The target is a transcriptional regulator from Alphaproteobacteria.

Target sequence: MKIQIERMQDAADRACELLKAMANRHRLLILCQLVQGERSVGELAEFLGIRDSAVSQHLTLLRKDGLVSARRDGQTIWYSIASAEARALLSTLYDVFCEPAPRRGAAPKGKITPRSRRRLERDR

Starting binder, the first template: RSKEEREEWFNENYLDIYDAIAEAAETGGTAGEYSDEEFDDFEAFAKEYENYFFLDKIEEVRARR

All structures and effects described here are computed predictions of the binding interface, not measurements.

With Tyr49 to Phe and Asp56 to Asn, predicted binding trails that of the template. In the template, Tyr49 lies against the target's Gln57 and His58, and Asp56 forms a salt bridge with its Lys20. The variant gives up a hydroxyl and a negative charge, and cannot be placed reliably on the target. Either loss could be responsible.

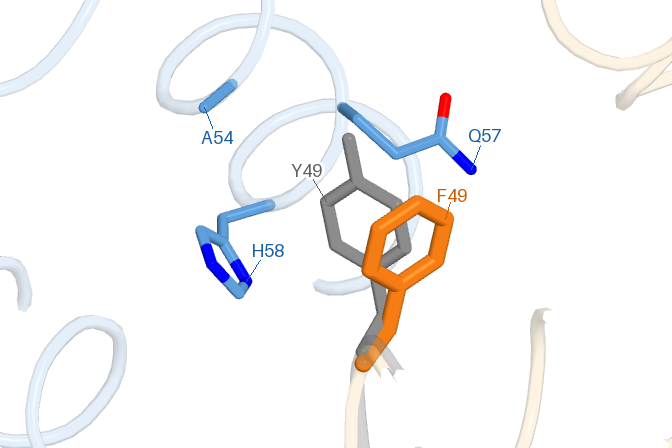
Tyr49 to Phe overlaid on the template's pose near target Ala54, Gln57 and His58, with the old side chain gray, the new one orange and target residues blue. Throughout, dashed lines are the polar contacts of just the one model drawn; the description keeps to bonds found in a majority of the models.

Glu50 to Val with Phe53 to Leu reduces modelled engagement of the target. Glu50, in a binder loop, hydrogen-bonds to the target's Asn24 and, through its own backbone, to Arg27, while Phe53 rests on target Glu17. Valine offers no polar side chain to Asn24, a plausible cost, but the variant's position is too uncertain to separate the substitutions.

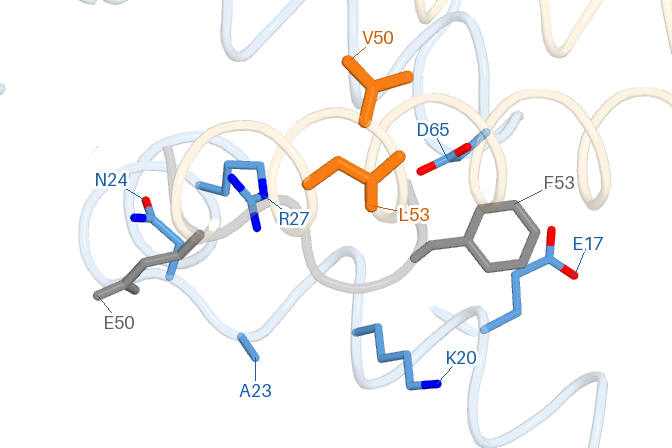
Glu50 to Val and Phe53 to Leu overlaid on the template's pose, near target Glu17, Lys20, Asn24 and Arg27.

Asn11 to Gln with Asn51 to Tyr is predicted to make the binder less potent. Asn11, on the binder's first helix, touches target Gln57, and Asn51, in the loop, touches target Leu61. Both replacements are larger and might crowd these sites, though no dependable complex emerges to show it.

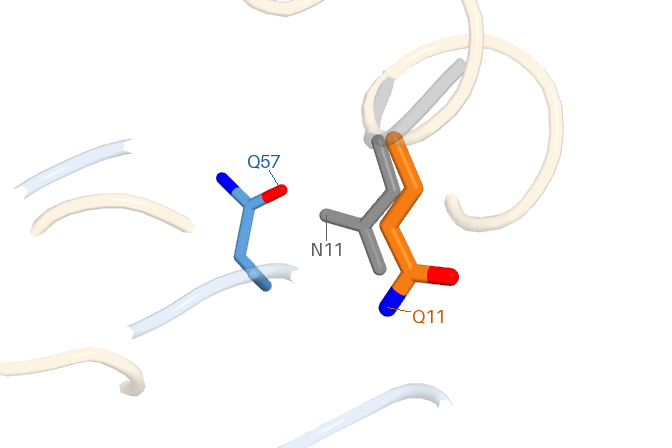
Asn11 to Gln overlaid on the template's pose, beside target Gln57.

Carrying Asn11 to Ser and Tyr14 to Phe, the modelled complex appears less stable than the template's. Both original residues contact target Gln57, and Tyr14 also meets Thr60. The variant shortens one side chain and strips the hydroxyl from the other. Its docking is unresolved, so neither substitution can be judged alone.

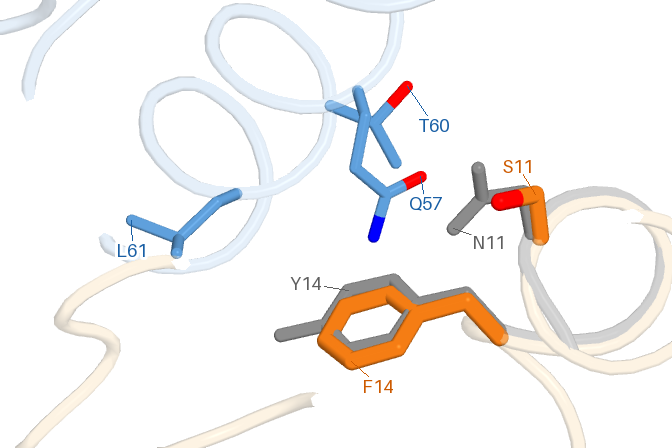
Asn11 to Ser and Tyr14 to Phe overlaid on the template's pose, near target Gln57, Thr60 and Leu61.

The variant with Tyr49 to Phe and Tyr52 to Phe falls behind the template in predicted binding. Tyr52, on the binder's third helix, lies against target Lys20 and Ala23, while Tyr49 covers Gln57 and His58. Both rings survive, yet the binding mode becomes uncertain. At least one hydroxyl seems to matter, although the template's contacts do not show why.

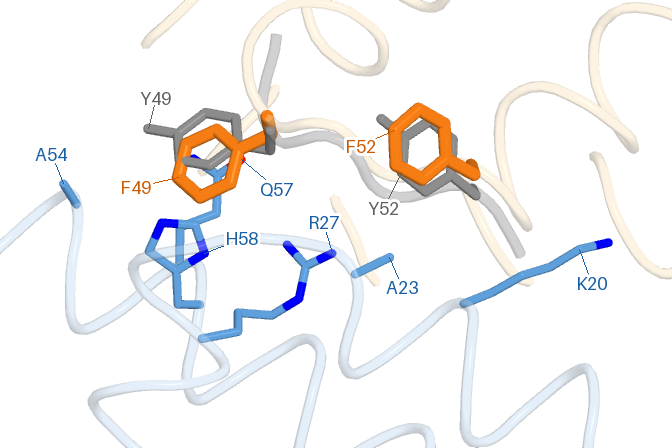
Tyr49 to Phe and Tyr52 to Phe, with target Lys20, Ala23, Arg27, Gln57 and His58.

The computed effect of Tyr14 to His with Phe53 to Tyr is weaker engagement. Histidine offers a smaller, more polar ring where Tyr14 meets target Gln57 and Thr60, and tyrosine adds a hydroxyl where Phe53 meets target Glu17. The variant finds no well-defined seat, so keeping rings at both positions is apparently not enough.

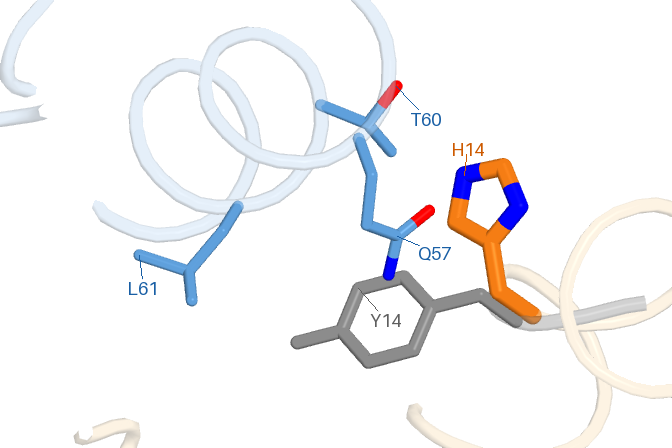
Tyr14 to His overlaid on the template's pose, near target Gln57, Thr60 and Leu61.

Asn11 to Gly with Glu50 to Phe is expected to lower potency. Glycine removes the side chain that touches target Gln57 and tends to loosen a helix. Phenylalanine cannot reproduce the hydrogen bond from Glu50 to target Asn24. Either could account for the result, and the variant's own contacts cannot be established.

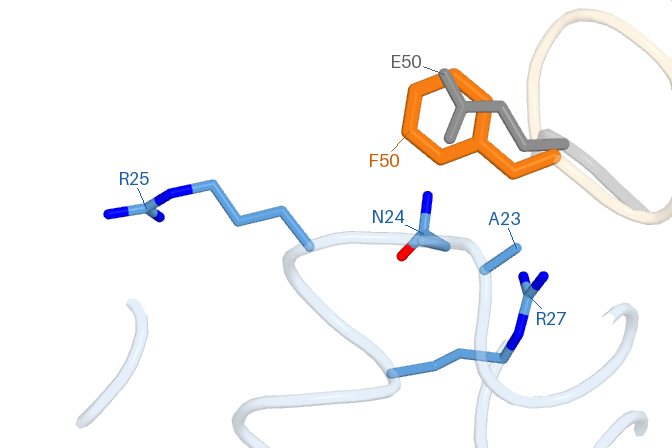
Glu50 to Phe overlaid on the template's pose, near target Ala23, Asn24, Arg25 and Arg27.

With Tyr14 to Thr and Glu50 to Leu, the complex is again predicted to be less stable, and its geometry is in doubt. Threonine is probably too short to cover target Gln57 and Thr60 as the tyrosine ring does, and leucine puts hydrocarbon beside the polar Asn24 and Arg27 of the target.

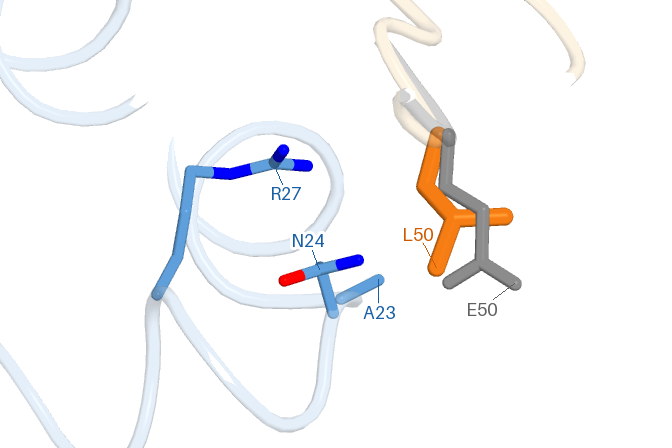
Glu50 to Leu overlaid on the template's pose, near target Ala23, Asn24 and Arg27.

With Phe53 to Asn and Asp56 to Glu, predicted binding far surpasses that of the template. Where Phe53 only leans on target Glu17, Asn53 hydrogen-bonds to that residue's backbone and to target Asp65, while nestling against Glu17 and Lys20. Glu56 keeps the salt bridge to Lys20 with a longer side chain. Elsewhere, binder Tyr14 loses touch with target Gln57. An amide, able both to donate and to accept hydrogen bonds, seems better suited to this charged patch than a phenyl ring, though the gain belongs to the pair. This variant becomes the template.

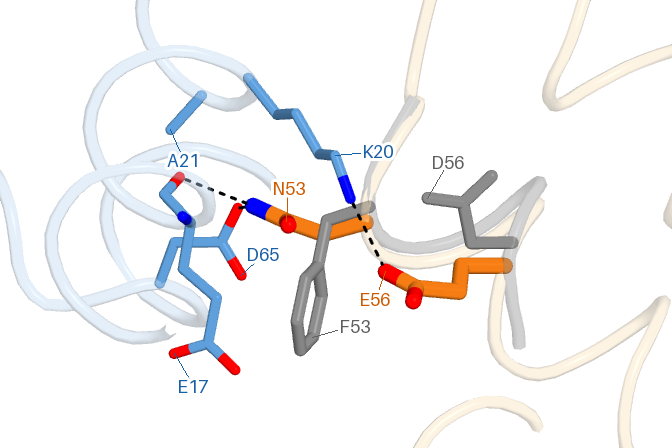
Phe53 to Asn and Asp56 to Glu, with target Glu17, Lys20, Ala21 and Asp65.

Glu50 to Leu, now made alone, sharply reduces modelled engagement and leaves the binder without a credible placement. Leucine is similar in size to glutamate, but its side chain cannot hydrogen-bond to target Asn24 or complement the positive charge of nearby Arg27. A need for polar chemistry here would also fit the earlier variants with valine, phenylalanine and leucine at this position.

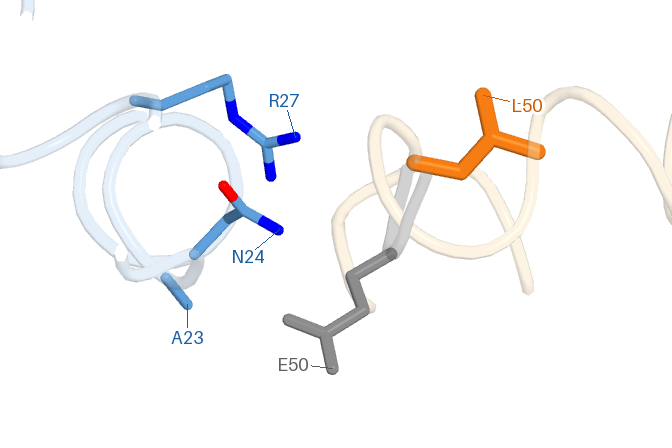
Glu50 to Leu alone, overlaid on the template's pose near target Ala23, Asn24 and Arg27.

Tyr14 to Phe is predicted to render the binder less potent. Phe14 rests on target Thr60 just as Tyr14 does, so the contacts do not explain the decline. The isolated substitution nonetheless suggests that the hydroxyl is useful, and it may account for some of the earlier loss when paired with Asn11 to Ser.

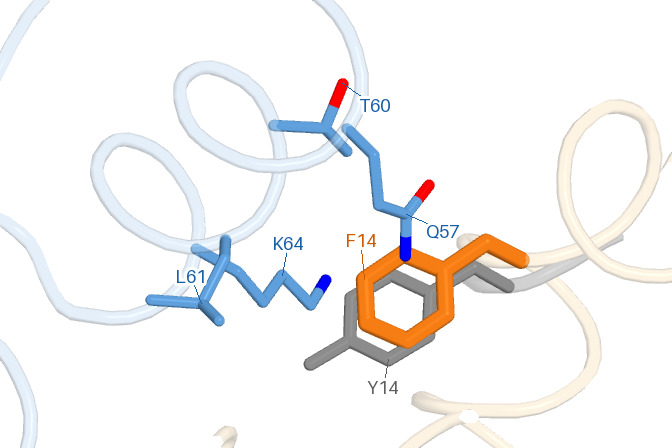
Tyr14 to Phe, with target Gln57, Thr60, Leu61 and Lys64.

Carrying Leu15 to Met, the modelled complex appears more stable than the template's. Leu15, on the first helix, touches target Thr60 and Lys64, whereas Met15 touches only Lys64, so added contact is not the explanation. The flexible, unbranched methionine may simply fit better along the hydrocarbon stem of the lysine. Met15 is carried forward in the new template.

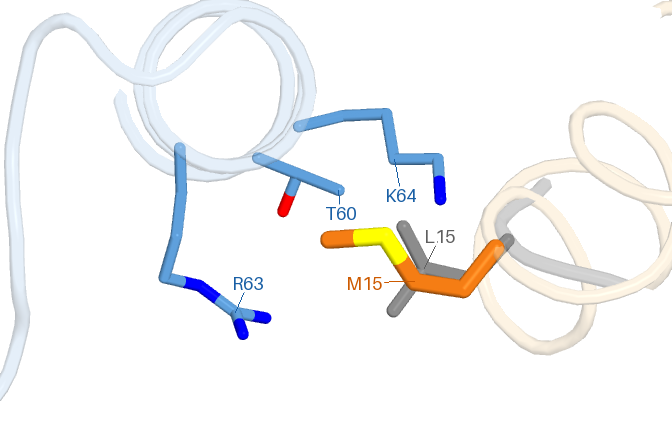
Leu15 to Met, with target Thr60, Arg63 and Lys64.

With Met15 to Leu and Asn51 to Leu, predicted binding falls far below that of the template. The first substitution undoes the previous gain beside target Lys64, and the second puts a hydrophobic side chain against target Leu61. That pairing looks reasonable, but the binder no longer docks convincingly. Since Leu15 supports a defined complex in earlier templates, suspicion falls on the loss of Asn51, which may help shape the loop.

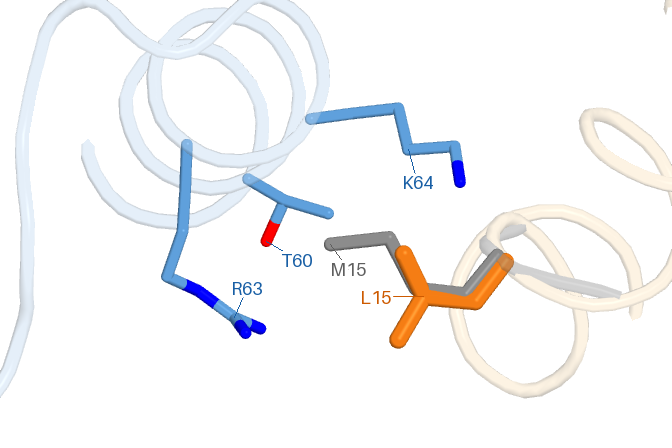
Met15 to Leu overlaid on the template's pose, near target Thr60, Arg63 and Lys64.

Tyr49 to Trp leaves computed engagement comparable to the template's. Like tyrosine, tryptophan covers target Ala54, Gln57 and His58, and its backbone keeps the hydrogen bond to Arg27. The site evidently has room for a larger aromatic group but does not reward it. The template retains Tyr49.

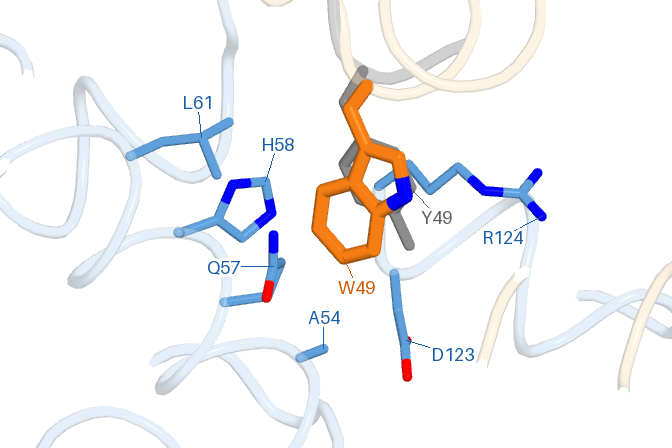
Tyr49 to Trp, with the template overlaid on the variant's pose near target Ala54, Gln57, His58 and Leu61.

Phe10 to Glu with Glu50 to Leu is expected to make the binder much less potent, and no trustworthy arrangement is found. Phe10 only grazes target Gln57, whereas Glu50 ties the loop to Asn24 and Arg27. Glu50 to Leu causes a large loss by itself in the preceding template, so little can be concluded about position 10, except that a glutamate there does not compensate.

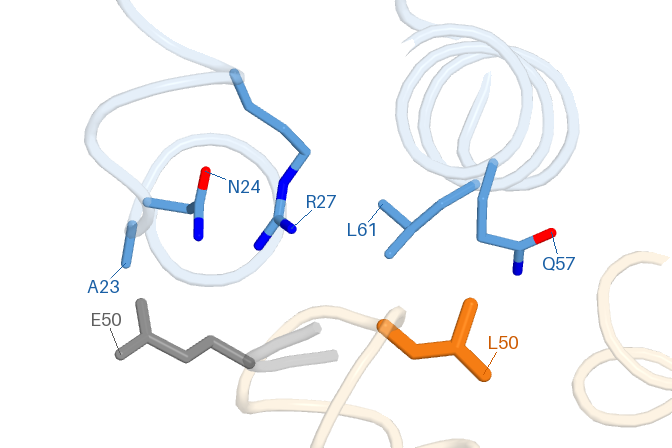
Glu50 to Leu, from the variant also carrying Phe10 to Glu, overlaid on the template's pose near target Asn24, Arg27 and Gln57.

With Tyr49 to Thr, the predicted complex is far less stable. Thr49 preserves the backbone hydrogen bond to target Arg27 and still touches Gln57, but it no longer reaches Ala54 or His58. Set beside the tryptophan result, this suggests that the position needs a broad side chain to cover the target's helix. A hydroxyl on a short side chain does not suffice.

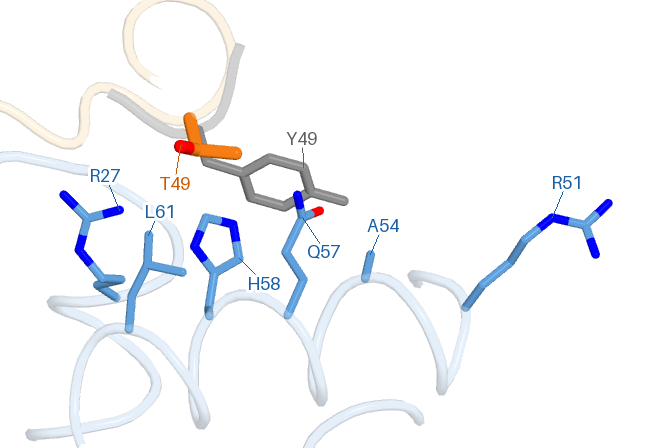
Tyr49 to Thr, with target Arg27, Ala54, Gln57 and His58.

The variant with Asn11 to Ser and Tyr18 to Met exceeds the template in predicted binding. Ser11 hydrogen-bonds to target Gln57, which Asn11 merely touches, and Met18 reaches both Thr60 and Lys64 of the target, where Tyr18 meets only Lys64. Binder Tyr14 also shifts its contacts, regaining Gln57 and leaving Lys64. The first helix seems to sit better against the target, but neither substitution can take sole credit. Ser11 also appears in an earlier, weaker variant alongside Phe14, a reminder that a pair can mask the worth of one member. Both substitutions enter the template.

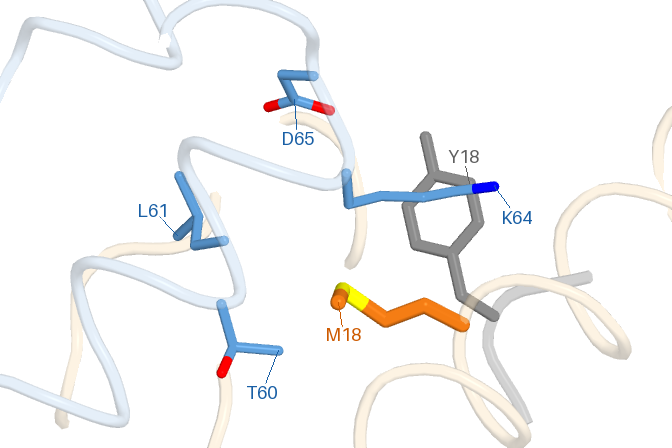
Tyr18 to Met, with target Thr60, Leu61, Lys64 and Asp65.

Asp19 to Leu greatly reduces modelled engagement. In the template, Asp19 forms a salt bridge with target Lys64, whose side chain is also flanked by the binder's Met15 and Met18. Leucine cannot pair with the charge, and the variant's location on the target becomes indeterminate. The lysine appears to need an acidic partner as well as hydrophobic neighbors.

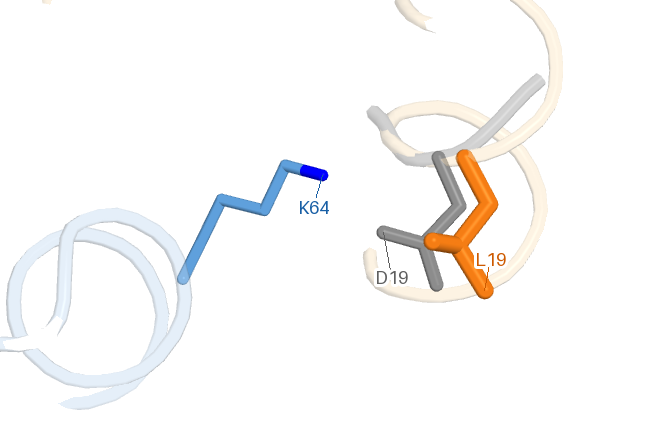
Asp19 to Leu overlaid on the template's pose, beside target Lys64.

The best design overall carries Asn11 to Ser, Leu15 to Met, Tyr18 to Met, Phe53 to Asn and Asp56 to Glu. It is predicted to bind far better than the starting binder, through a confidently modelled interface.

Final binder: RSKEEREEWFSENYMDIMDAIAEAAETGGTAGEYSDEEFDDFEAFAKEYENYNFLEKIEEVRARR

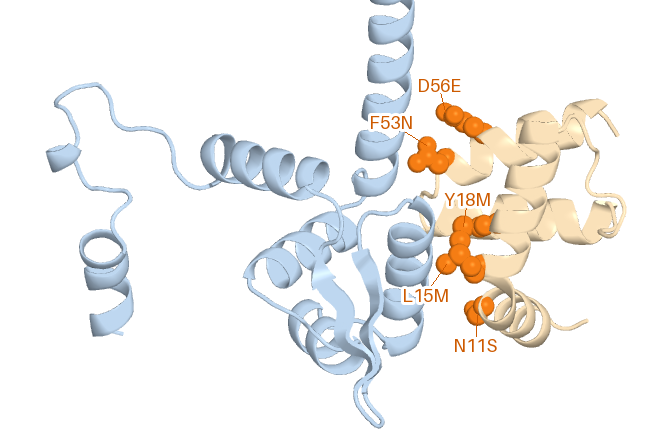
The whole final complex, with the target pale blue, the binder pale orange and the side chains that differ from the start as orange spheres.

For this target, the predictions favor a binder that satisfies polar groups and fits hydrophobic side chains around them. Along the target helix bearing Gln57, Thr60, Arg63 and Lys64, they favor a small hydrogen-bonding serine at binder position 11, tyrosine at 14, flexible methionines at 15 and 18, and an acidic residue at 19. Position 49 calls for a large aromatic group, tyrosine or tryptophan, over target Ala54, Gln57 and His58.

In the binder's loop, the predictions favor glutamate at 50, facing target Asn24 and Arg27, and asparagine at 51, beside Leu61. On the third helix, they favor Tyr52 against target Lys20 and Ala23, Asn53 linking Glu17 and Asp65, and Glu56 paired with Lys20. Support for positions 11, 18, 51, 52, 53 and 56 comes only from paired substitutions and is correspondingly less specific.

The changes most clearly disfavored are a hydrophobic replacement for the acid at binder position 19 or 50 and a small residue at 49. Even the removal of a tyrosine hydroxyl calls for caution: it lowers predicted binding at position 14, and it occurs in weaker paired variants at 49 and 52.